Biochemist: The target is an SMI1/KNR4 family protein from uncultured Treponema sp.

Target sequence: MDYLNKAFEFIRETDSADFEGEKSEELIVKAETYLGLAFPDEYKNFLREFGCGDLNGIEIFGLINDKFESNSIPDAIAITSKERRDSNLNTNFLLIANSSEYYYALDLRKGSEFKVPVVEIIPSEKISEYPIAANSFGEFLCKQFDIL

Starting minibinder: QTLIEEIAKLLTEGKPTVEKYIKAYPLLVELSKETDEEEKQQVDVIMKNLEKYLKFFSEEDKKIILEFIEKFDKEN

The predicted pose of the binder on its target:
Amino acid sequence: MDYLNKAFEFIRETDSADFEGEKSEELIVKAETYLGLAFPDEYKNFLREFGCGDLNGIEIFGLINDKFESNSIPDAIAITSKERRDSNLNTNFLLIANSSEYYYALDLRKGSEFKVPVVEIIPSEKISEYPIAANSFGEFLCKQFDIL
Amino acid sequence: QTLIEEIAKLLTEGKPTVEKYIKAYPLLVELSKETDEEEKQQVDVIMKNLEKYLKFFSEEDKKIILEFIEKFDKEN
């Protein structure tokens, strides 16, 4: 099952989808450089086409522009940097969404391989195993959009 | 707050310039000698992305940066 393509098609076909739109390779490289963190291909493809945005009240963090920390949610660089500073978030996590109780994060501790898990994380908690929300970014989007 | 974070902000804030690269590269080389696994990983990503970043410079500016890097690496 190609979850990423399924999620992207759903975004394209959903009238209520409200996403920033395409982001340049230059901006993506800047974002990775700013965090010192390589992003997985599925997430970069999301940034390339959609940037960041909201669908039916489900907000997915991404890129707005190169102001980063001067931005706020849904700028993923802004909120990840803030939690690194304020909560000592491990630098191998990229925050991509939130709930009322925790963030969803790409767990990049083992690199940016094809199947980077999405985990539930409270930034100030230092544990070795985080609850897995999805086995990939694409699967995560499908779960969030309720289209599995 | 860390020196790595300051270098990252310098490199990504506003327009990329030759001066920023020339200032950042020697610092990144020195930091790459750190034994802290987390910091080393951050430096490695930034160093690799410097190469990607060159694509966004003019050919004249790329030449200046690459000549500096070559000279620095040879002398150090």
């Amino acid at each position: 099952m190609d979850y990423l393509n399924k999620a992207f098609e759903f975004i394209r076909e959903t009238d209520s989808a409200d996403f920033e739109g395409e982001k340049s390779e230059e901006l993506i490289v800047k974002a990775e450089t700013y965090l010192g963190l390589a992003f997985p291909d599925e997430y970069k493809n999301f940034l390339r086409e959609f940037g960041c945005g909201d669908l039916n009240g489900i907000e997915i963090f991404g890129l707005i522009n190169d102001k980063f920390e001067s931005n706020s949610i849904p700028d993923a660089i802004a909120i990840t940097s803030k939690e690194r500073r304020d909560s000592n978030l491990n630098t191998n996590f990229l925050l991509i969404a939130n709930s009322s109780e925790y963030y969803y994060a790409l767990d990049l501790r083992k690199g940016s391989e094809f199947k980077v898990p999405v985990v539930e994380i409270i930034p100030s908690e230092k544990i070795s195993e985080y609850p897995i929300a999805a086995n990939s970014f694409g699967e995560f989007l499908c779960k969030q959009f309720d289209i599995l | 707050q860390t020196l790595i974070e300051e270098i990252a902000k310098l490199l990504t804030e506003g327009k990329p310039t030759v001066e920023k690269y020339i200032k950042a590269y020697p610092l990144l080389v020195e930091l790459s000698k750190e034994t802290d696994e987390e910091e080393k990983q951050q430096v490695d990503v930034i160093m690799k992305n410097l190469e990607k970043y060159l694509k966004f410079f003019s050919e004249e500016d790329k030449k200046i940066i690459l000549e500096f890097i070559e000279k620095f690496d040879k002398e150090n």

Structural biologist: Every structure and binding outcome here is computed, not measured.

Biochemist: Is predicted binding lower or higher after p.Gln42Glu/p.Asn49Ile/p.Phe56Gln, all in binder helix 3?

Structural biologist: Much lower, with no reliable bound arrangement. In the parent sequence, Gln42 lies against target Gly36 and Thr91, Asn49 hydrogen-bonds to target Thr33, and Phe56 covers target Glu26. Isoleucine cannot make that bond, but any of the substitutions could be responsible.

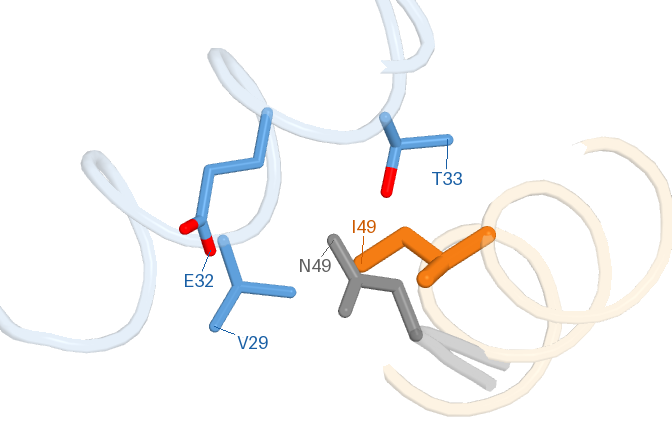
p.Asn49Ile near target Val29, Glu32 and Thr33, with the old side chain gray, the new orange and target residues blue. The close-ups each come from a single predicted structure, whose polar contacts are dashed; only those that persist from model to model count as bonds in the text.

Biochemist: Is p.Phe56Trp alone predicted to be the better binder?

Structural biologist: Yes, plainly better. Phenylalanine reaches only target Glu26, while tryptophan also covers Glu25 and Val29, probably burying more of that helix. This mutant becomes the parent sequence.

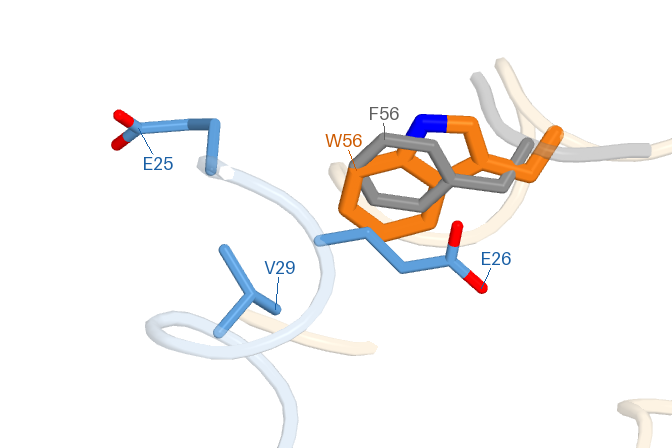
p.Phe56Trp beside target Glu25, Glu26 and Val29.

Biochemist: Does p.Thr12Gly, in helix 1, bind more tightly than the parent sequence in the model?

Structural biologist: No, far more weakly. Threonine nestles against target Lys30, Thr33 and Tyr34, which glycine only grazes. Removing the side chain probably leaves a gap and may loosen the helix.

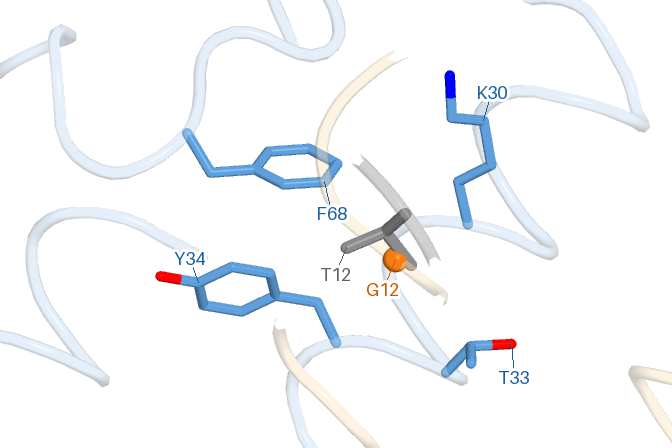
p.Thr12Gly beside target Lys30, Thr33, Tyr34 and Phe68.

Biochemist: Does p.Ala8Gly/p.Thr35Ala/p.Gln42Met leave predicted affinity intact?

Structural biologist: Yes, it is about the same. In helix 1, Gly8 largely gives up alanine's contact with target Tyr34. Binder loop position 35 makes no lasting contact, and Met42 sits where glutamine did. A new salt bridge from binder Glu5 to target Arg84 may compensate. The parent sequence stays.

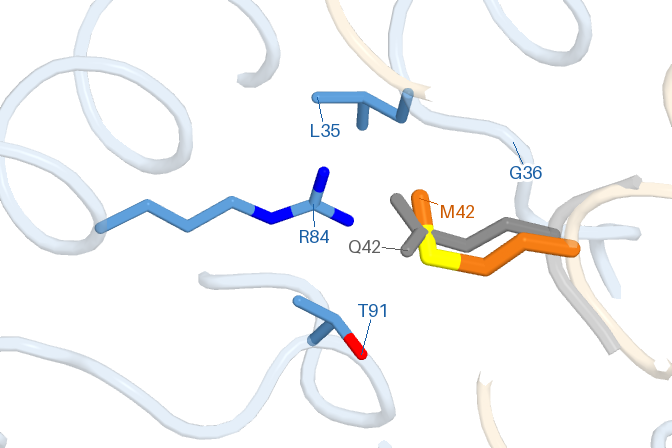
p.Gln42Met near target Leu35, Gly36, Arg84 and Thr91.

Biochemist: Would p.Val45Leu/p.Tyr53His/p.Trp56Tyr, along helix 3, be expected to bind any differently?

Structural biologist: Yes, much more weakly. Leu45 keeps valine's contacts with target Gly36, Leu37 and Ala38, and His53 still meets target Val29, but Tyr56 retains only Glu26. The smaller ring may contribute, though hydrogen bonds from binder Glu38 and Gln41 also disappear.

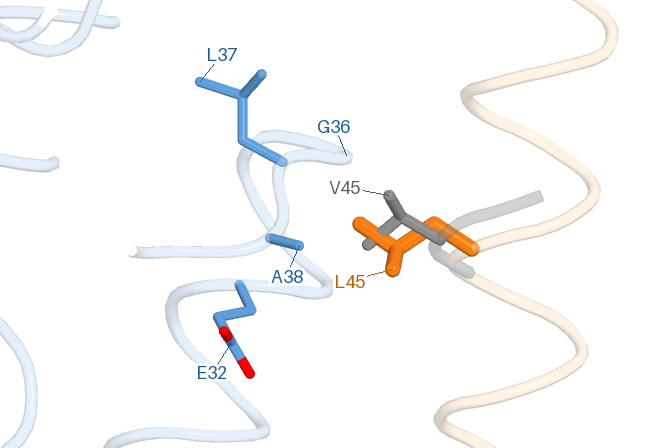
p.Val45Leu near target Glu32, Gly36, Leu37 and Ala38.

Biochemist: Is p.Thr12Trp/p.Gln41Tyr/p.Tyr53Gln predicted to be beneficial, detrimental or neutral?

Structural biologist: Strongly detrimental, with no dependable placement on the target. Tryptophan may overfill threonine's niche. However, the mutant also replaces Gln41, which hydrogen-bonds to target Asn92 from helix 3, and the Tyr53 ring over target Val29.

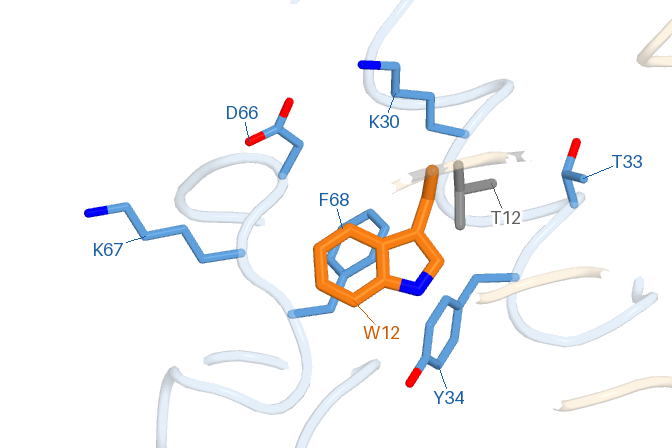
p.Thr12Trp near target Lys30, Thr33, Tyr34, Asp66, Lys67 and Phe68.

Biochemist: Is modelled binding lower or higher after p.Gln41Arg?

Structural biologist: Neither; essentially the same. The longer arginine trades the hydrogen bond to target Asn92 for one to the backbone of target Arg109, apparently an even exchange. Gln41 stays.

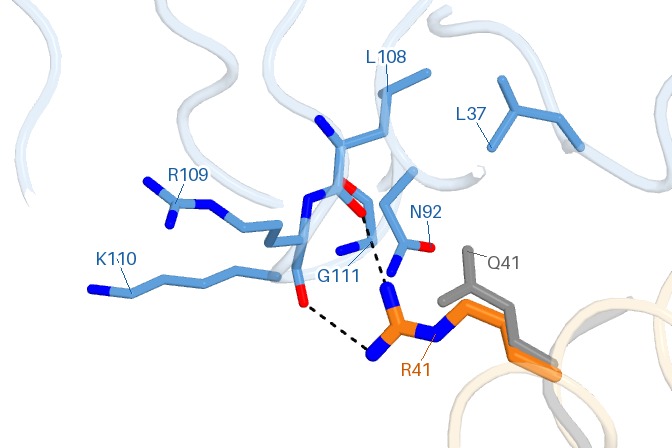
p.Gln41Arg near target Leu37, Asn92 and Leu108 through Gly111.

Biochemist: Is p.Thr12Val/p.Asn49Ser/p.Tyr53His predicted to be the better binder?

Structural biologist: No, far worse. Val12 keeps threonine's neighbours, and His53 adds a hydrogen bond to target Thr33. The shorter Ser49 still bonds to Thr33 but loses asparagine's packing and backbone bond with target Val29. Binder loop residue Gly14 also releases target Lys30. These losses may matter, but no substitution is isolated.

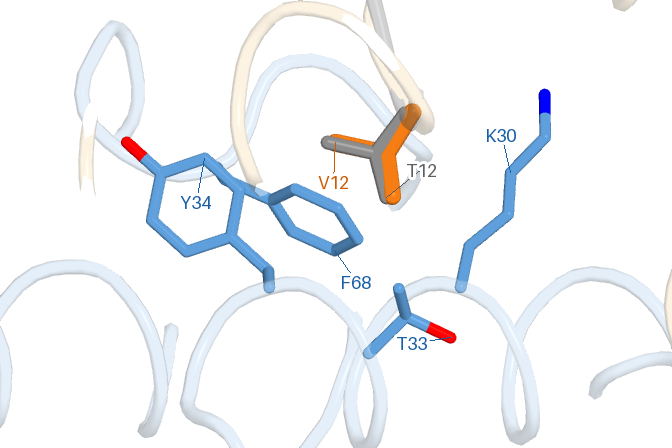
p.Thr12Val beside target Lys30, Thr33, Tyr34 and Phe68.

Biochemist: Is p.Thr12Gly/p.Tyr53Phe/p.Glu70Lys expected to bind more tightly?

Structural biologist: No, much more weakly. Phe53 still covers target Val29, and position 70, in helix 4, stays clear of the target. Gly12 again makes scant contact, and binder Lys9 loses its salt bridge to target Glu69. The glycine could suffice, given its effect alone.

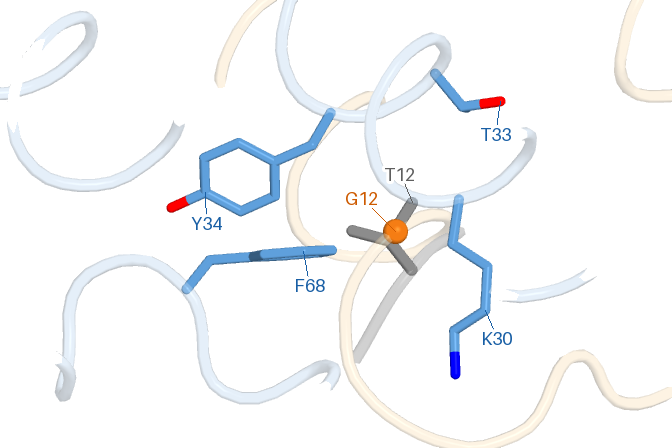
p.Thr12Gly near target Lys30, Thr33, Tyr34 and Phe68.

Biochemist: Does p.Thr12Met/p.Gln42Leu/p.Val45Met leave computed affinity intact?

Structural biologist: No, it drops sharply, and the binding position is uncertain. Long methionines replace compact residues against target Tyr34 and Gly36, and leucine replaces glutamine beside target Thr91. Crowding is plausible, but no trustworthy contacts confirm it.

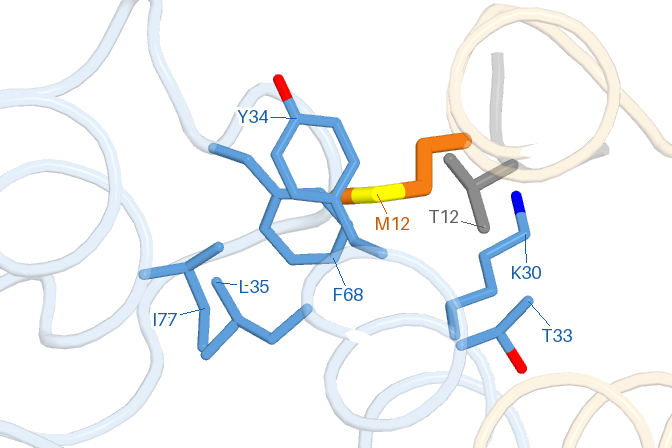
p.Thr12Met, overlaid on the parent sequence's pose, near target Lys30, Thr33, Tyr34 and Phe68.

Biochemist: Would p.Gly14His/p.Glu38Met/p.Gln42Lys bind any differently in the model?

Structural biologist: Yes, far more weakly. His14 keeps the backbone bond to target Lys30. In helix 3, Met38 loses glutamate's hydrogen bond to target Thr91, while Lys42 gains bonds to Thr91 and Asn92 and binder Gln41 loses its own. These exchanges don't clearly explain so large a drop.

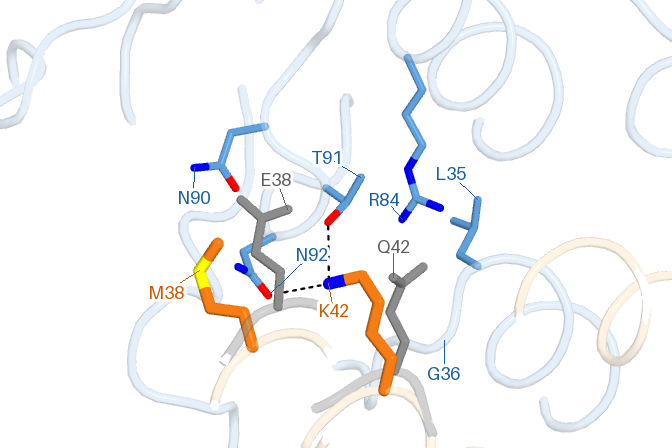
p.Gln42Lys/p.Glu38Met near target Gly36, Arg84, Asn90, Thr91 and Asn92.

Biochemist: Which predicted label fits p.Asn49Tyr: beneficial, detrimental or neutral?

Structural biologist: Detrimental, by a wide margin. Tyrosine touches target Val29 and Thr33 but loses asparagine's hydrogen bonds to both. Binder Leu11, Thr12 and Gly14 lose contacts too, suggesting that the ring wedges the partners apart.

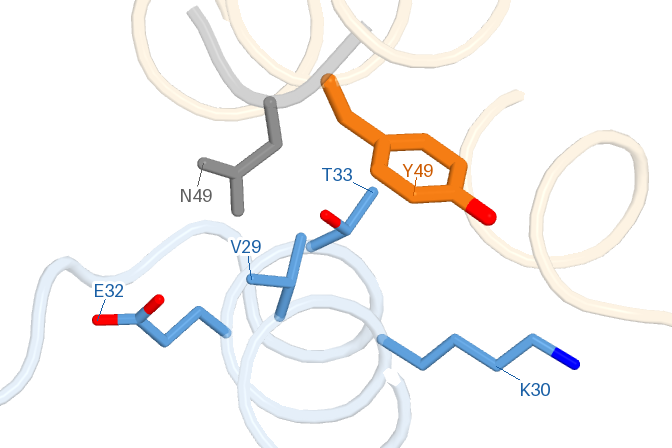
p.Asn49Tyr beside target Val29, Lys30, Glu32 and Thr33.

Biochemist: Is predicted binding lower or higher after p.Leu11Phe/p.Gln41Asp/p.Gln42Arg?

Structural biologist: Much lower. In helix 1, Phe11 only brushes target Thr33, where leucine rested. Asp41 no longer reaches target Asn92, and Arg42 keeps glutamine's packing but brings positive charge near target Arg84. Poorer fit and repulsion may both contribute.

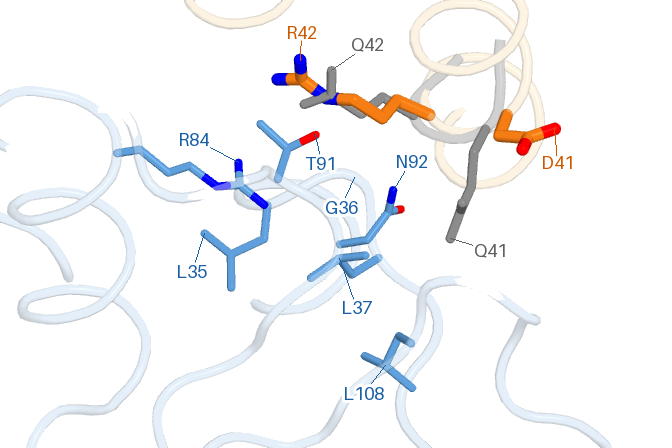
p.Gln42Arg/p.Gln41Asp near target Gly36, Arg84, Thr91 and Asn92.

Biochemist: Is p.Ala8Val/p.Tyr53Ile/p.Trp56Asn predicted to be the better binder?

Structural biologist: No, plainly worse. Val8 adds contact with target Thr33, but Ile53 hardly reaches target Val29, and Asn56 loses all of tryptophan's steady contacts. Removing both rings probably uncovers that end of the target helix.

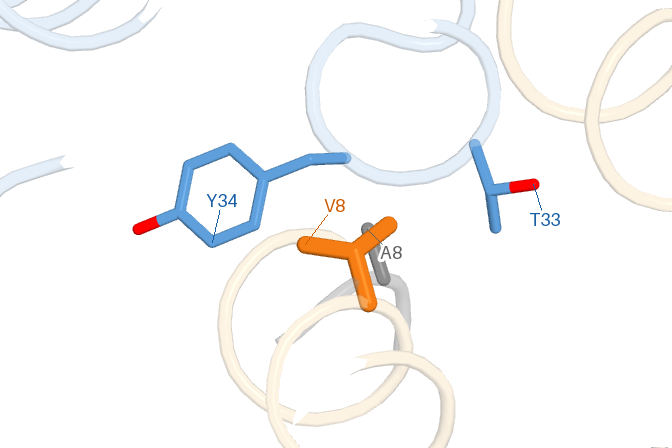
p.Ala8Val beside target Thr33 and Tyr34.

Biochemist: Is p.Lys9Glu/p.Leu11Arg/p.Thr12Arg, all in helix 1, expected to bind more tightly?

Structural biologist: No, far more weakly, and no convincing complex emerges. Glu9 would put a like charge where lysine pairs with target Glu69. The arginines would bring bulk and charge where leucine and threonine fit against target Thr33, close to the positive Lys30. Any of these could interfere.

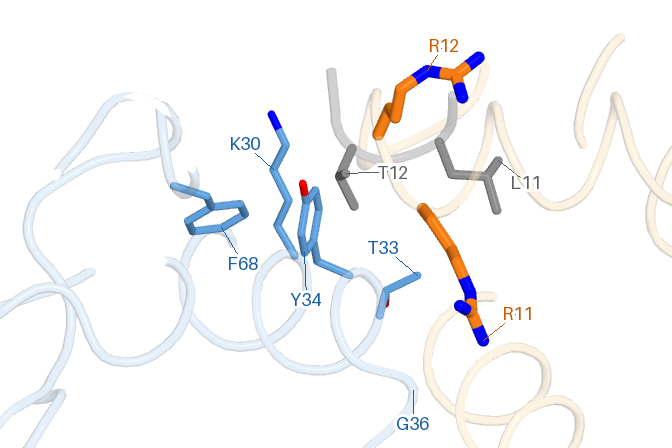
p.Thr12Arg/p.Leu11Arg near target Lys30, Thr33, Tyr34, Gly36 and Phe68.

Biochemist: Does p.Glu38Asp/p.Gln42Met/p.Glu51Tyr leave predicted affinity intact?

Structural biologist: No, it actually increases, and plainly so. Asp38 hydrogen-bonds to target Asn92 instead of Thr91, while binder Gln41 lets go of Asn92. Met42 keeps glutamine's packing, and position 51, also in helix 3, has no lasting target contact. Binder Asn49 and Tyr53 gain hydrogen bonds to target Glu32 and Glu26, respectively. The helix may seat better, though no single substitution can take the credit. This becomes the parent sequence.

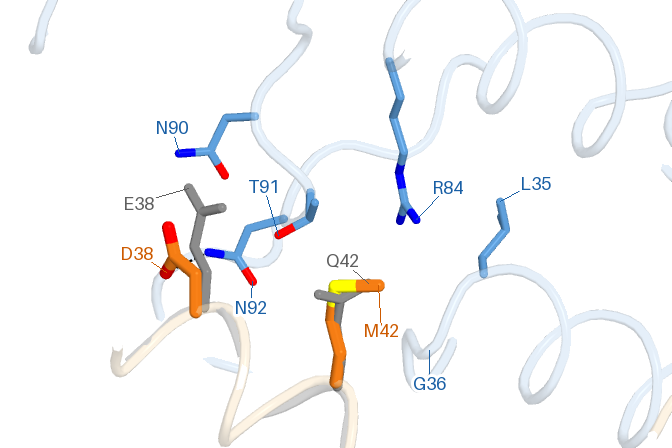
p.Gln42Met/p.Glu38Asp near target Gly36, Arg84, Asn90, Thr91 and Asn92.

Biochemist: Would p.Ala8Gly/p.Gln41Arg/p.Phe72Val be expected to bind any differently from this parent sequence?

Structural biologist: No, essentially no differently. Gly8 loosens contact with target Tyr34, Arg41 bonds to target Asn92, which glutamine now only skims, and binder Glu5 pairs with target Arg84. Position 72, in helix 4, stays outside the interface. Gains and losses may cancel, and the parent sequence stays.

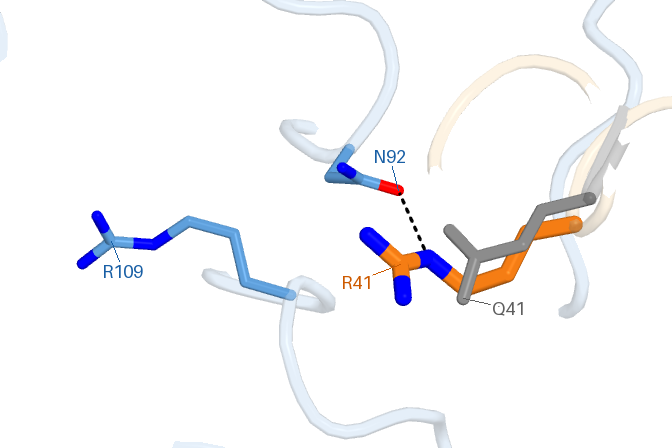
p.Gln41Arg near target Asn92 and Arg109.

Biochemist: Is p.Trp56Arg beneficial, detrimental or neutral in the model?

Structural biologist: Heavily detrimental. Arginine forms a salt bridge with target Glu26 but gives up tryptophan's coverage of Glu25 and Val29. Binder Thr12, Asn49 and Tyr53 also lose hydrogen bonds. Despite the acidic neighbours, a broad ring seems more valuable here than an opposite charge.

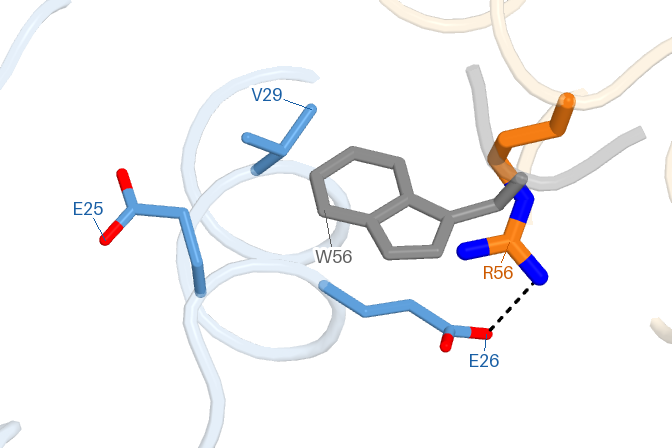
p.Trp56Arg beside target Glu25, Glu26 and Val29.

Biochemist: Is predicted binding lower or higher after p.Gln41Arg alone in the current parent sequence?

Structural biologist: Neither; it is comparable. Arginine makes the hydrogen bond to target Asn92 that glutamine lacks, but that bond may be too exposed to water to add much. Gln41 stays.

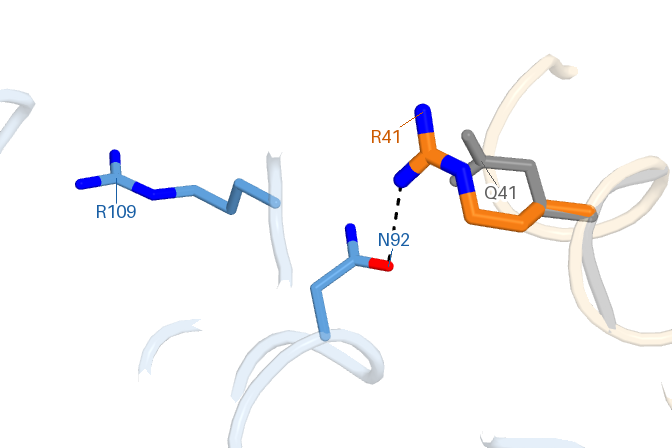
p.Gln41Arg alone, near target Asn92 and Arg109.

Biochemist: Which design comes out best overall?

Structural biologist: The one carrying p.Glu38Asp/p.Gln42Met/p.Glu51Tyr/p.Phe56Trp. It is predicted to bind far better than the starting design, with a confidently modelled interface.

Final sequence: QTLIEEIAKLLTEGKPTVEKYIKAYPLLVELSKETDEDEKQMVDVIMKNLYKYLKWFSEEDKKIILEFIEKFDKEN

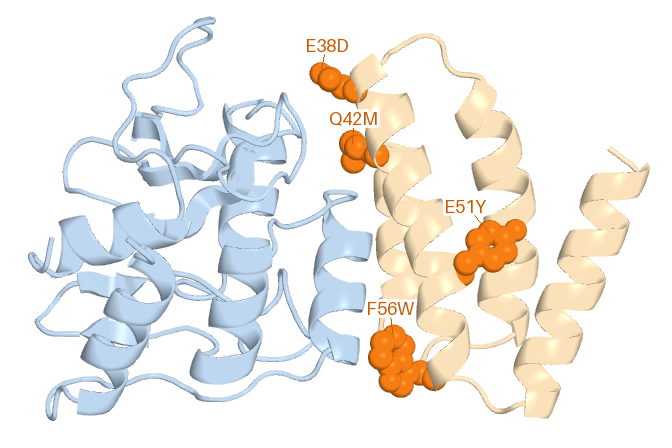
The final complex, with the target pale blue, the binder pale orange and side chains that differ from the start as orange spheres.

Biochemist: What does this target want from a binder?

Structural biologist: The predictions favor binder helices 1 and 3 fitting closely around the target's Glu25 to Leu35 helix. Single substitutions give the clearest lessons: a broad tryptophan at 56 over target Glu25, Glu26 and Val29, a compact hydrogen-bonding asparagine at 49 beside target Thr33, and threonine at 12 against target Lys30, Thr33 and Tyr34. They disfavor arginine at 56, tyrosine at 49 and glycine at 12.

Combined substitutions suggest, less firmly, keeping binder Lys9 opposite target Glu69, Leu11 and Val45 for nonpolar packing, and Tyr53 over target Val29. Binder Asp38 and Met42 together suit the target's Thr91 and Asn92 loop, and position 41 accepts glutamine or arginine. Bulky residues at 12 and positive charge at 42 appear only in mutants predicted to be much weaker, so they seem best avoided.